The surface covered by this nanobody was a largely hydrophobic patch of helices and loops, interspersed with charged side chains, on an HTH arsR-type domain-containing protein from Actinomycetes.

Target sequence: MLRTPTDETRLRILAWLKEPPAAADGVTADAVAERFSLPRPVAVTHLRLLEATGMLRTSRSAGRVRYHRDDVRIAEVARMFEKGW

Starting nanobody: QVQLVESGGGLVQAGGSLRLSCAASERSDDIQVVGWFRQAPGKEREFVAAINLILGLTDYADSVKGRFTISRDNNKNTISLQMNSLKPEDTAVYYCAAMLRISEPRRPEEYDHWGQGTQVTVSS

Predicted starting complex, target first:
């Protein structure tokens, strides 16, 4: 069933991207769609939102866009919200 | 421009509950963080709660933890603040605020847009 909340799905994408080989190579929108059983446009929407916030960066390899974690930015966002200051 | 409108304020007895709502009139898809702040007479504006709309992460002031819940309504483009176990000390004007990027949720200067506020009065 593909009815997880969209914010929960984006957290799961970030967690998956910590695992090899995704951590080393990045992932395509197709790989995300397959991994999370999402329609491809939905996967693209999640990835573009994460990129717009700086938590993912893109590269182009073999004519395809790959998304990579920005671990510094992700840790920064987590610190802002996970702990009360 | 993003314009925010609060609703749901009012008068309630101590121990009661209220639900505040924050709606954006345009560019709601550009908003990445919504925060609630409050200001009582003679006091500085104080952070209450915030939600990161991209990841669903939340932050709460210690004074409201366990009593207040910030959430996004699934069927509406609104952010709600459910306030339970209200105390006279919660009496204030409550403001919602929005950021078009993700930054420190407790700092009011990081918020780009502010609502006009809704009064919450908690009687003994």

All structures and binding effects were computed, and would need confirming by experiment. Numbering is sequential along each chain, not by an antibody scheme, and residues belong to the binder unless assigned to the target.

Initially, V33 in CDR1, N52, L57 and D59 in CDR2, and P105 in CDR3 surrounded target F81, while I54 and L55 lay by target R10. Each mutant was compared with the baseline, the best design up to that point.

The predicted effect of L to W at position 57 on binding was strongly negative. L57 had rested against target F81, but the mutant could not be placed reliably, leaving no new contacts to explain the loss.

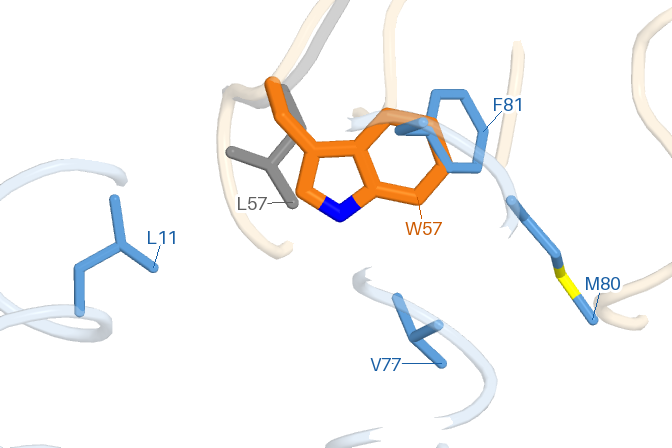
L to W at position 57, overlaid on the baseline pose, with the old side chain gray, the new one orange, and target L11, V77, M80 and F81 blue. Here and below, any dashes link polar atoms that lie close in one sampled model; the discussion ignores those that don't recur across predictions.

Together, L to S at position 55, L to T at 57 and I to V at 102 seemed highly unfavorable to modelled binding. The original residues had covered target L11, L14, V77 and F81, among others, and no dependable complex emerged. Shrinking all three probably removed too much nonpolar surface.

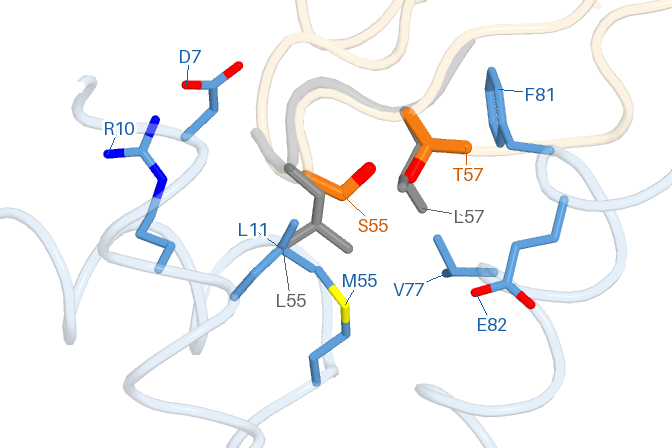
L to S at position 55 and L to T at 57, overlaid on the baseline pose, near target L11, M55 and F81.

For predicted binding, combining L to H at position 53, I to V at 54 and P to K at 105 was very detrimental. L53 had grazed target R10, I54 had hydrogen-bonded to it through the backbone, and P105 had touched target M80 and F81. The mutant's placement was uncertain, and no single mutation could be blamed.

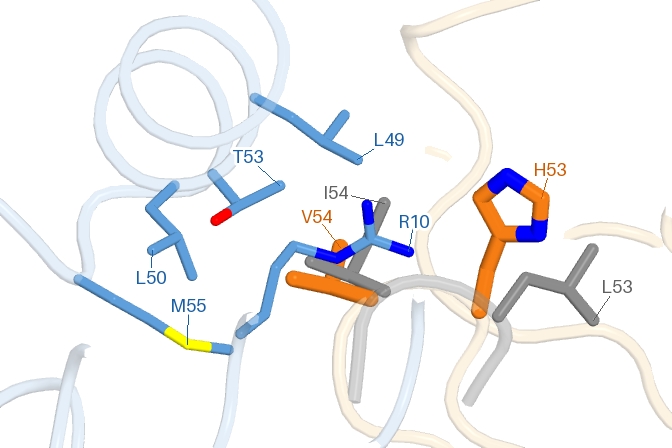
L to H at position 53 and I to V at 54, near target R10, L49 and T53.

I to V at positions 51 and 54, with D to L at 59, was predicted to make the binder more potent. The pose shifted, and V54 kept its bond to target R10 while adding target L49. Position 51 remained marginal. L59 met target F81 as aspartate had, perhaps suiting the ring better without a charge. All three mutations entered the baseline.

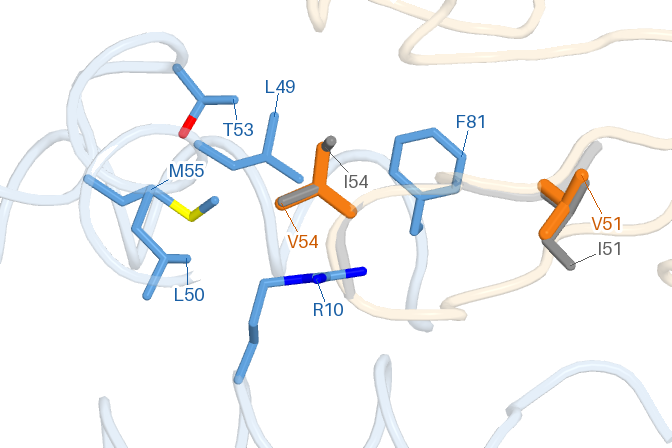
I to V at positions 51 and 54, near target R10, L49, T53 and F81.

The computed effect of V to Y at position 51 with L to E at 55 was negative. In a shifted pose, Y51 gained a hydrogen bond to target D7, but E55 lost the packing against target R10. A carboxylate against target L11, L14 and M55 may have cost more than the bond repaid.

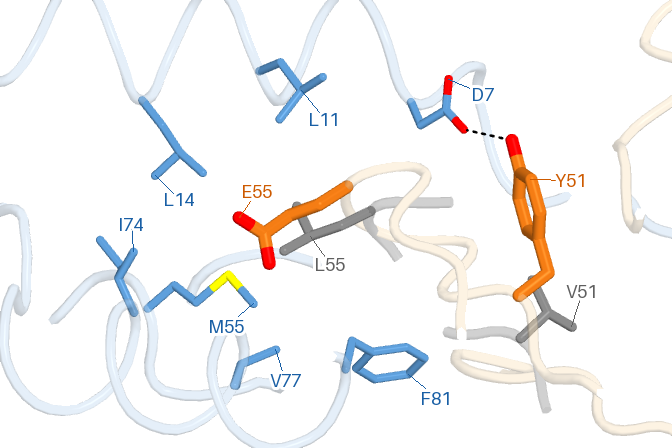
V to Y at position 51 and L to E at 55, near target D7, L11 and L14.

N to L at position 52 with P to A at 108 appeared favorable to predicted binding. Leucine replaced a polar amide against target F81, plausibly a better match, while position 108 had no lasting contact before or after. The T58 backbone gained a hydrogen bond to target K83, and L57 left target F81. Both mutations were carried forward.

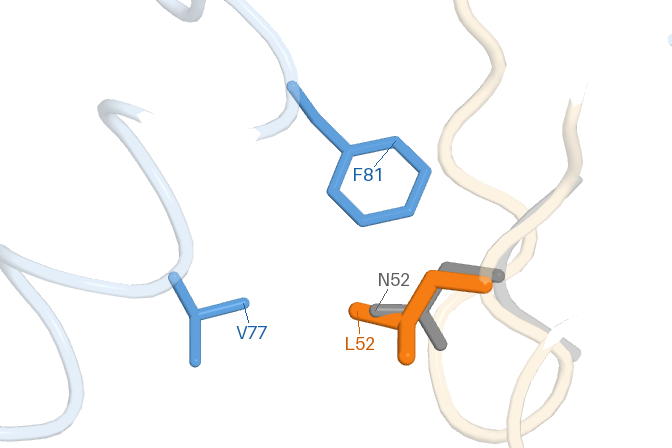
N to L at position 52, near target V77 and F81.

As far as modelled binding went, P to Y at position 105 was detrimental. Tyrosine still touched target M80 and F81, but L57 and T58 lost target K83, and L59 lost target E82. Replacing the compact, rigid proline may have disturbed how CDR2 sat.

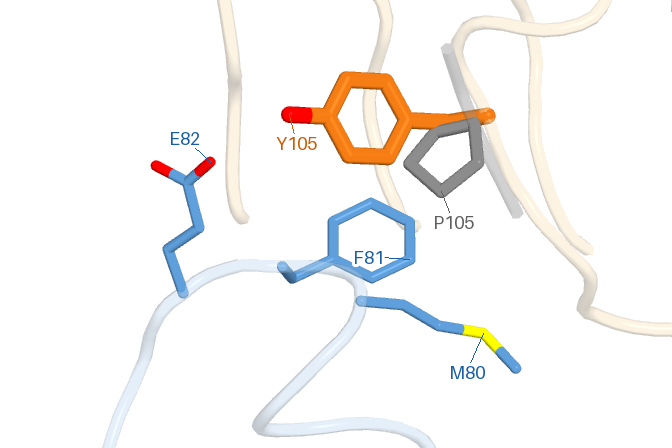
P to Y at position 105, near target M80, F81 and E82.

L to D at position 55 with S to Y at 103 was expected to leave the binder far less potent. S103 had only brushed target M80, whereas L55 had nestled among target R10, L11, L14 and M55. No clear binding mode emerged, possibly because aspartate is costly to bury.

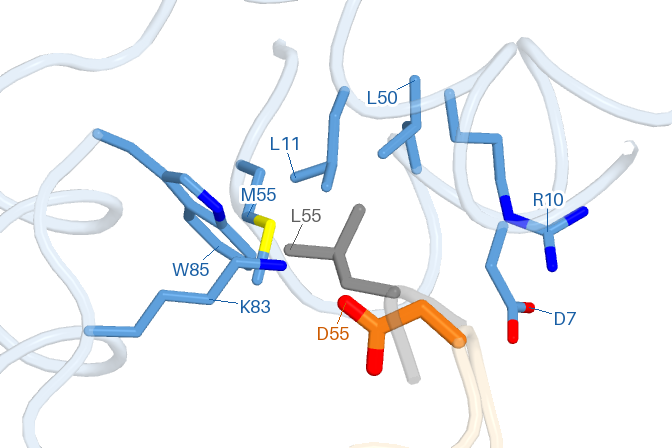
L to D at position 55, near target R10, L11 and M55.

The joint effect of V to L at position 54, E to S at 104 and P to A at 105 was computed to be strongly negative. L54 added packing on target R10 and position 104 stayed peripheral, but the binder shifted. A105 lost target M80 and I102 lost its backbone bond to target R73, suggesting a loosened CDR3.

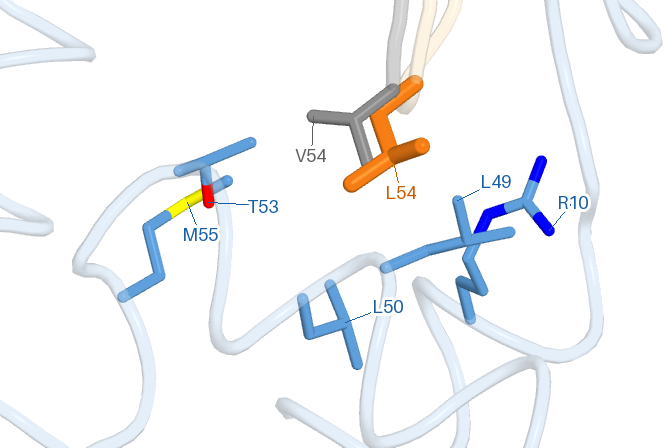
V to L at position 54, near target R10, L49, L50 and T53.

Placed in the baseline, L to Y at position 55 seemed highly unfavorable to predicted binding. Tyrosine kept target L11, L14 and M55 and traded target R10 for L50 and W85. Reaching further did not help, perhaps because this pocket suited a branched aliphatic group better than a broad phenol.

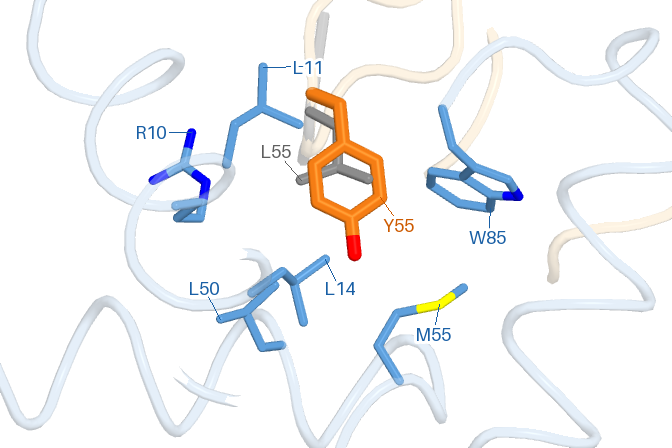
L to Y at position 55, near target L11, L14, M55 and W85.

For computed binding, V to D at position 54 with P to A at 105 was very detrimental. Valine had lain against target L49 and T53, and proline against target M80 and F81. The mutant had no reliable orientation, perhaps because both patches lost nonpolar cover.

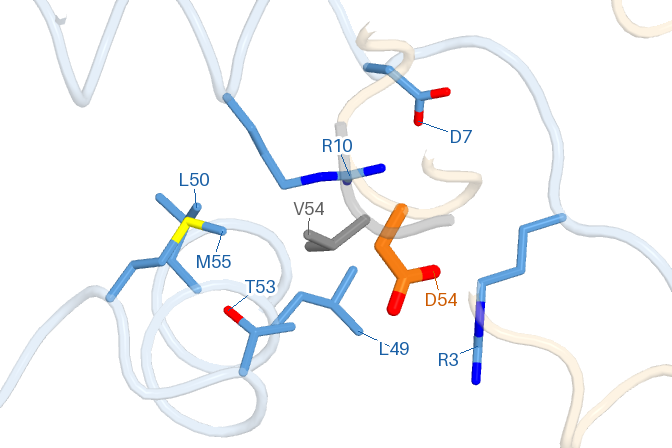
V to D at position 54, near target R10, L49 and T53.

V to L at position 51, S to I at 103 and E to V at 104 left predicted potency about equal. All three positions had only skimmed target M80 or F81, and none became a firm contact. Although A50 reached target F81 and V54 reached target L50, the baseline stayed unchanged.

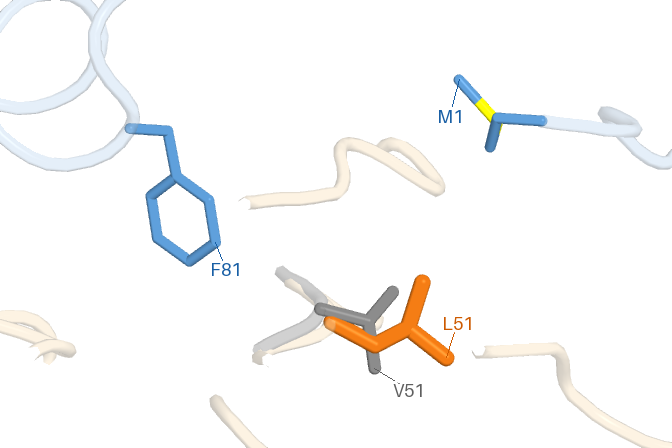
V to L at position 51, near target M1 and F81.

The predicted effect of L to W at position 57, now in the current baseline, was positive, and it was kept. Leucine had leaned only on target K83, whereas the indole spread across target L11, V77, A78, F81, K83 and W85. The same mutation had fared badly in the starting design, so the intervening mutations and altered pose had presumably made room for it.

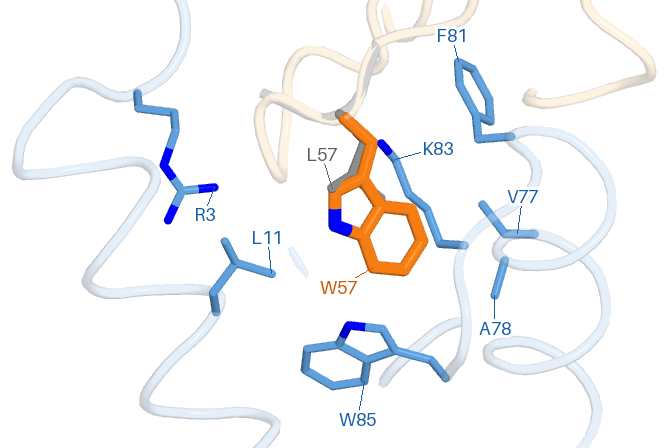
L to W at position 57, near target L11, V77, F81 and W85.

L to F at position 52 with L to S at 55 appeared highly unfavorable to modelled binding. No trustworthy complex was obtained. Serine was probably too small and polar to replace leucine beside target L11 and L14, though phenylalanine may also have crowded target F81.

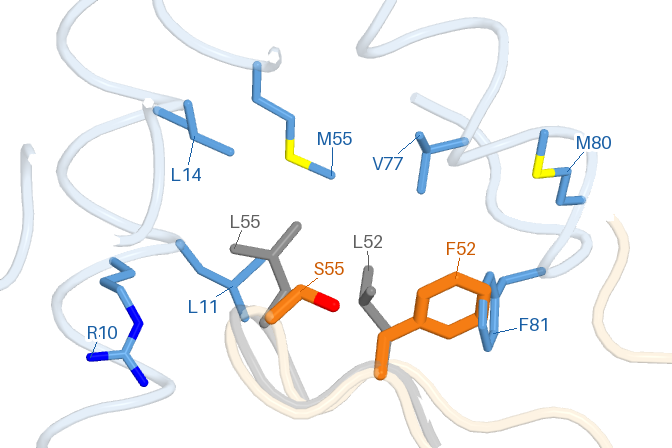
L to F at position 52 and L to S at 55, overlaid on the baseline pose, near target L11, L14 and F81.

As for predicted binding, L to E at position 55 alone was very detrimental. Glutamate made only glancing contact with the pocket that leucine had filled, and W57 lost target L11 and W85. The charge apparently resisted burial, unsettling its neighbor too.

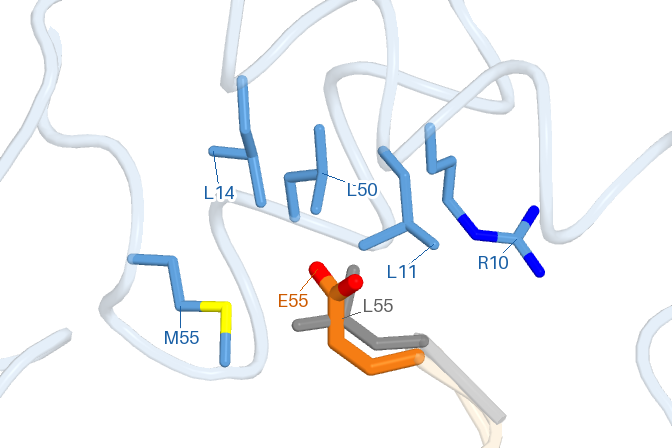
L to E at position 55, near target R10, L11, L14 and M55.

Q to P at position 32, V to I at 51 and V to L at 54 were predicted to render the binder much less potent. In CDR1, Q32 had touched target T53 and hydrogen-bonded to the backbone of target A52. Proline did neither, a plausible cause, although L54 also exchanged packing on target L50 for target R10. Position 51 stayed marginal.

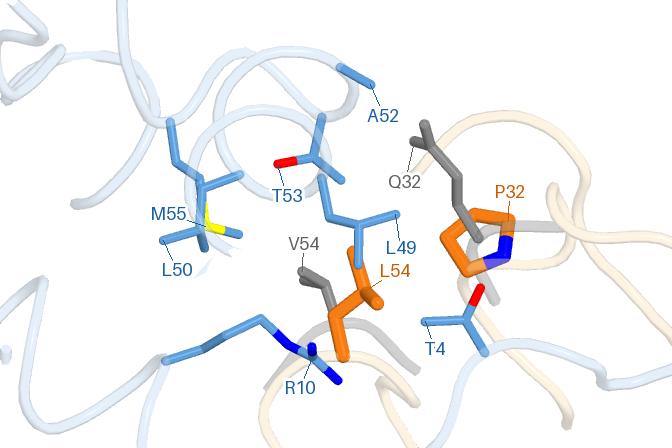
Q to P at position 32 and V to L at 54, near target R10, A52 and T53.

The computed effect of restoring starting residues, V to I at positions 51 and 54 and W to L at 57, was negative. I54 retained valine's contacts, but L57 did not reach target L11, V77 or A78, and Q32 disengaged. This was consistent with tryptophan's earlier benefit.

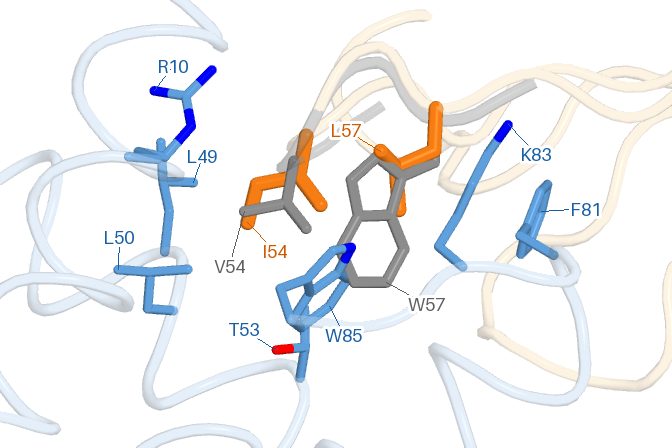
V to I at position 54 and W to L at 57, near target R10, L49, F81 and W85.

L to G at position 52 seemed highly unfavorable to predicted binding. With no side chain, the position scarcely reached target F81, and T58 lost its bond to target K83. Glycine probably left a cavity and made CDR2 more flexible.

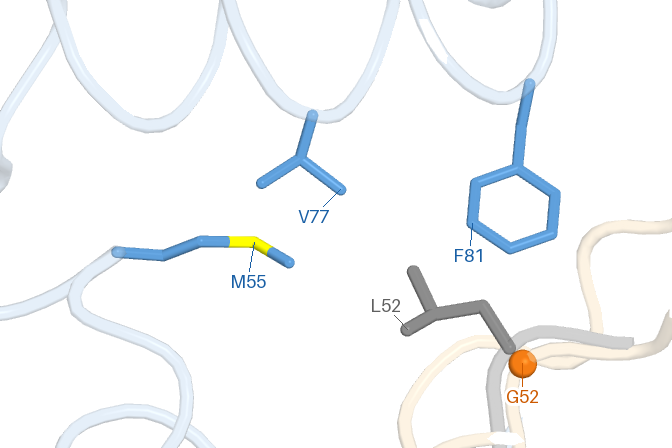
L to G at position 52, near target M55, V77 and F81.

As far as modelled binding went, P to K at position 105 was detrimental. Lysine retained target M80 and F81 and hydrogen-bonded to the backbone of target M80. However, R106 lost its own bond to that backbone and T58 lost its bond to target K83, again suggesting that proline helped organize the surrounding interface.

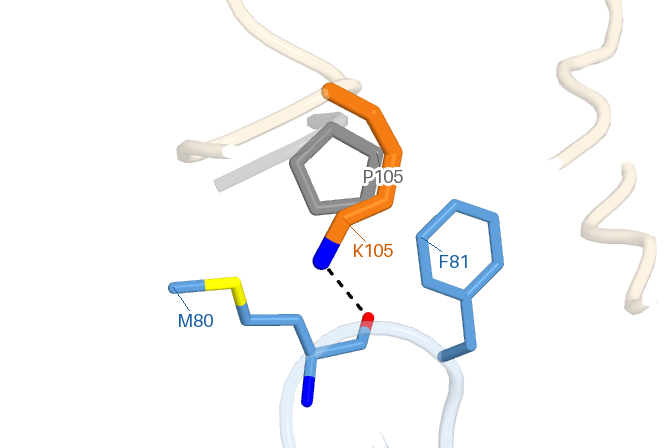
P to K at position 105, near target M80 and F81.

The best design therefore carried V51, L52, V54, W57, L59 and A108. It had a confidently modelled interface and was predicted to bind far better than the starting nanobody.

Final sequence: QVQLVESGGGLVQAGGSLRLSCAASERSDDIQVVGWFRQAPGKEREFVAAVLLVLGWTLYADSVKGRFTISRDNNKNTISLQMNSLKPEDTAVYYCAAMLRISEPRRAEEYDHWGQGTQVTVSS

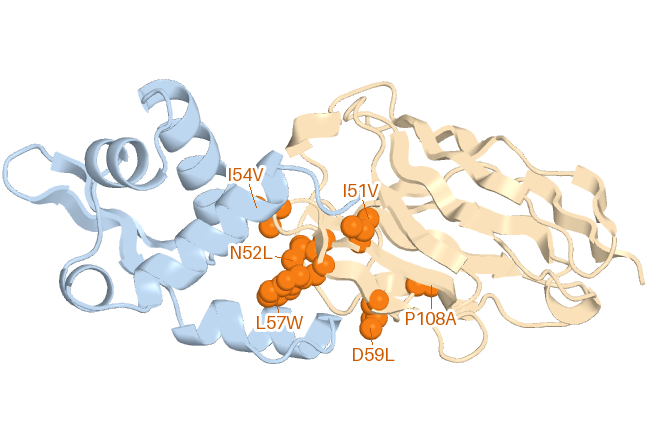
The final complex, with the target pale blue, the binder pale orange, and side chains that differ from the start as orange spheres.

Overall, the predictions favored a hydrophobic CDR2. This meant leucine at 55 against target L11, L14 and M55, leucines at 52 and 59 around target F81, and valine at 54 beside target L49 and T53, although the choices at 54 and 59 were never tested alone. Tryptophan at 57 helped only once the other mutations were present. Around this core, the favored design kept proline at 105, I102 against target T53 and V77, and hydrogen bonds from Q32, T58 and R106.

The predictions argued against charged, small polar or aromatic residues at 55, glycine at 52, and tyrosine or lysine at 105. Extra hydrophobicity at the peripheral positions 51, 103 and 104 brought no computed gain.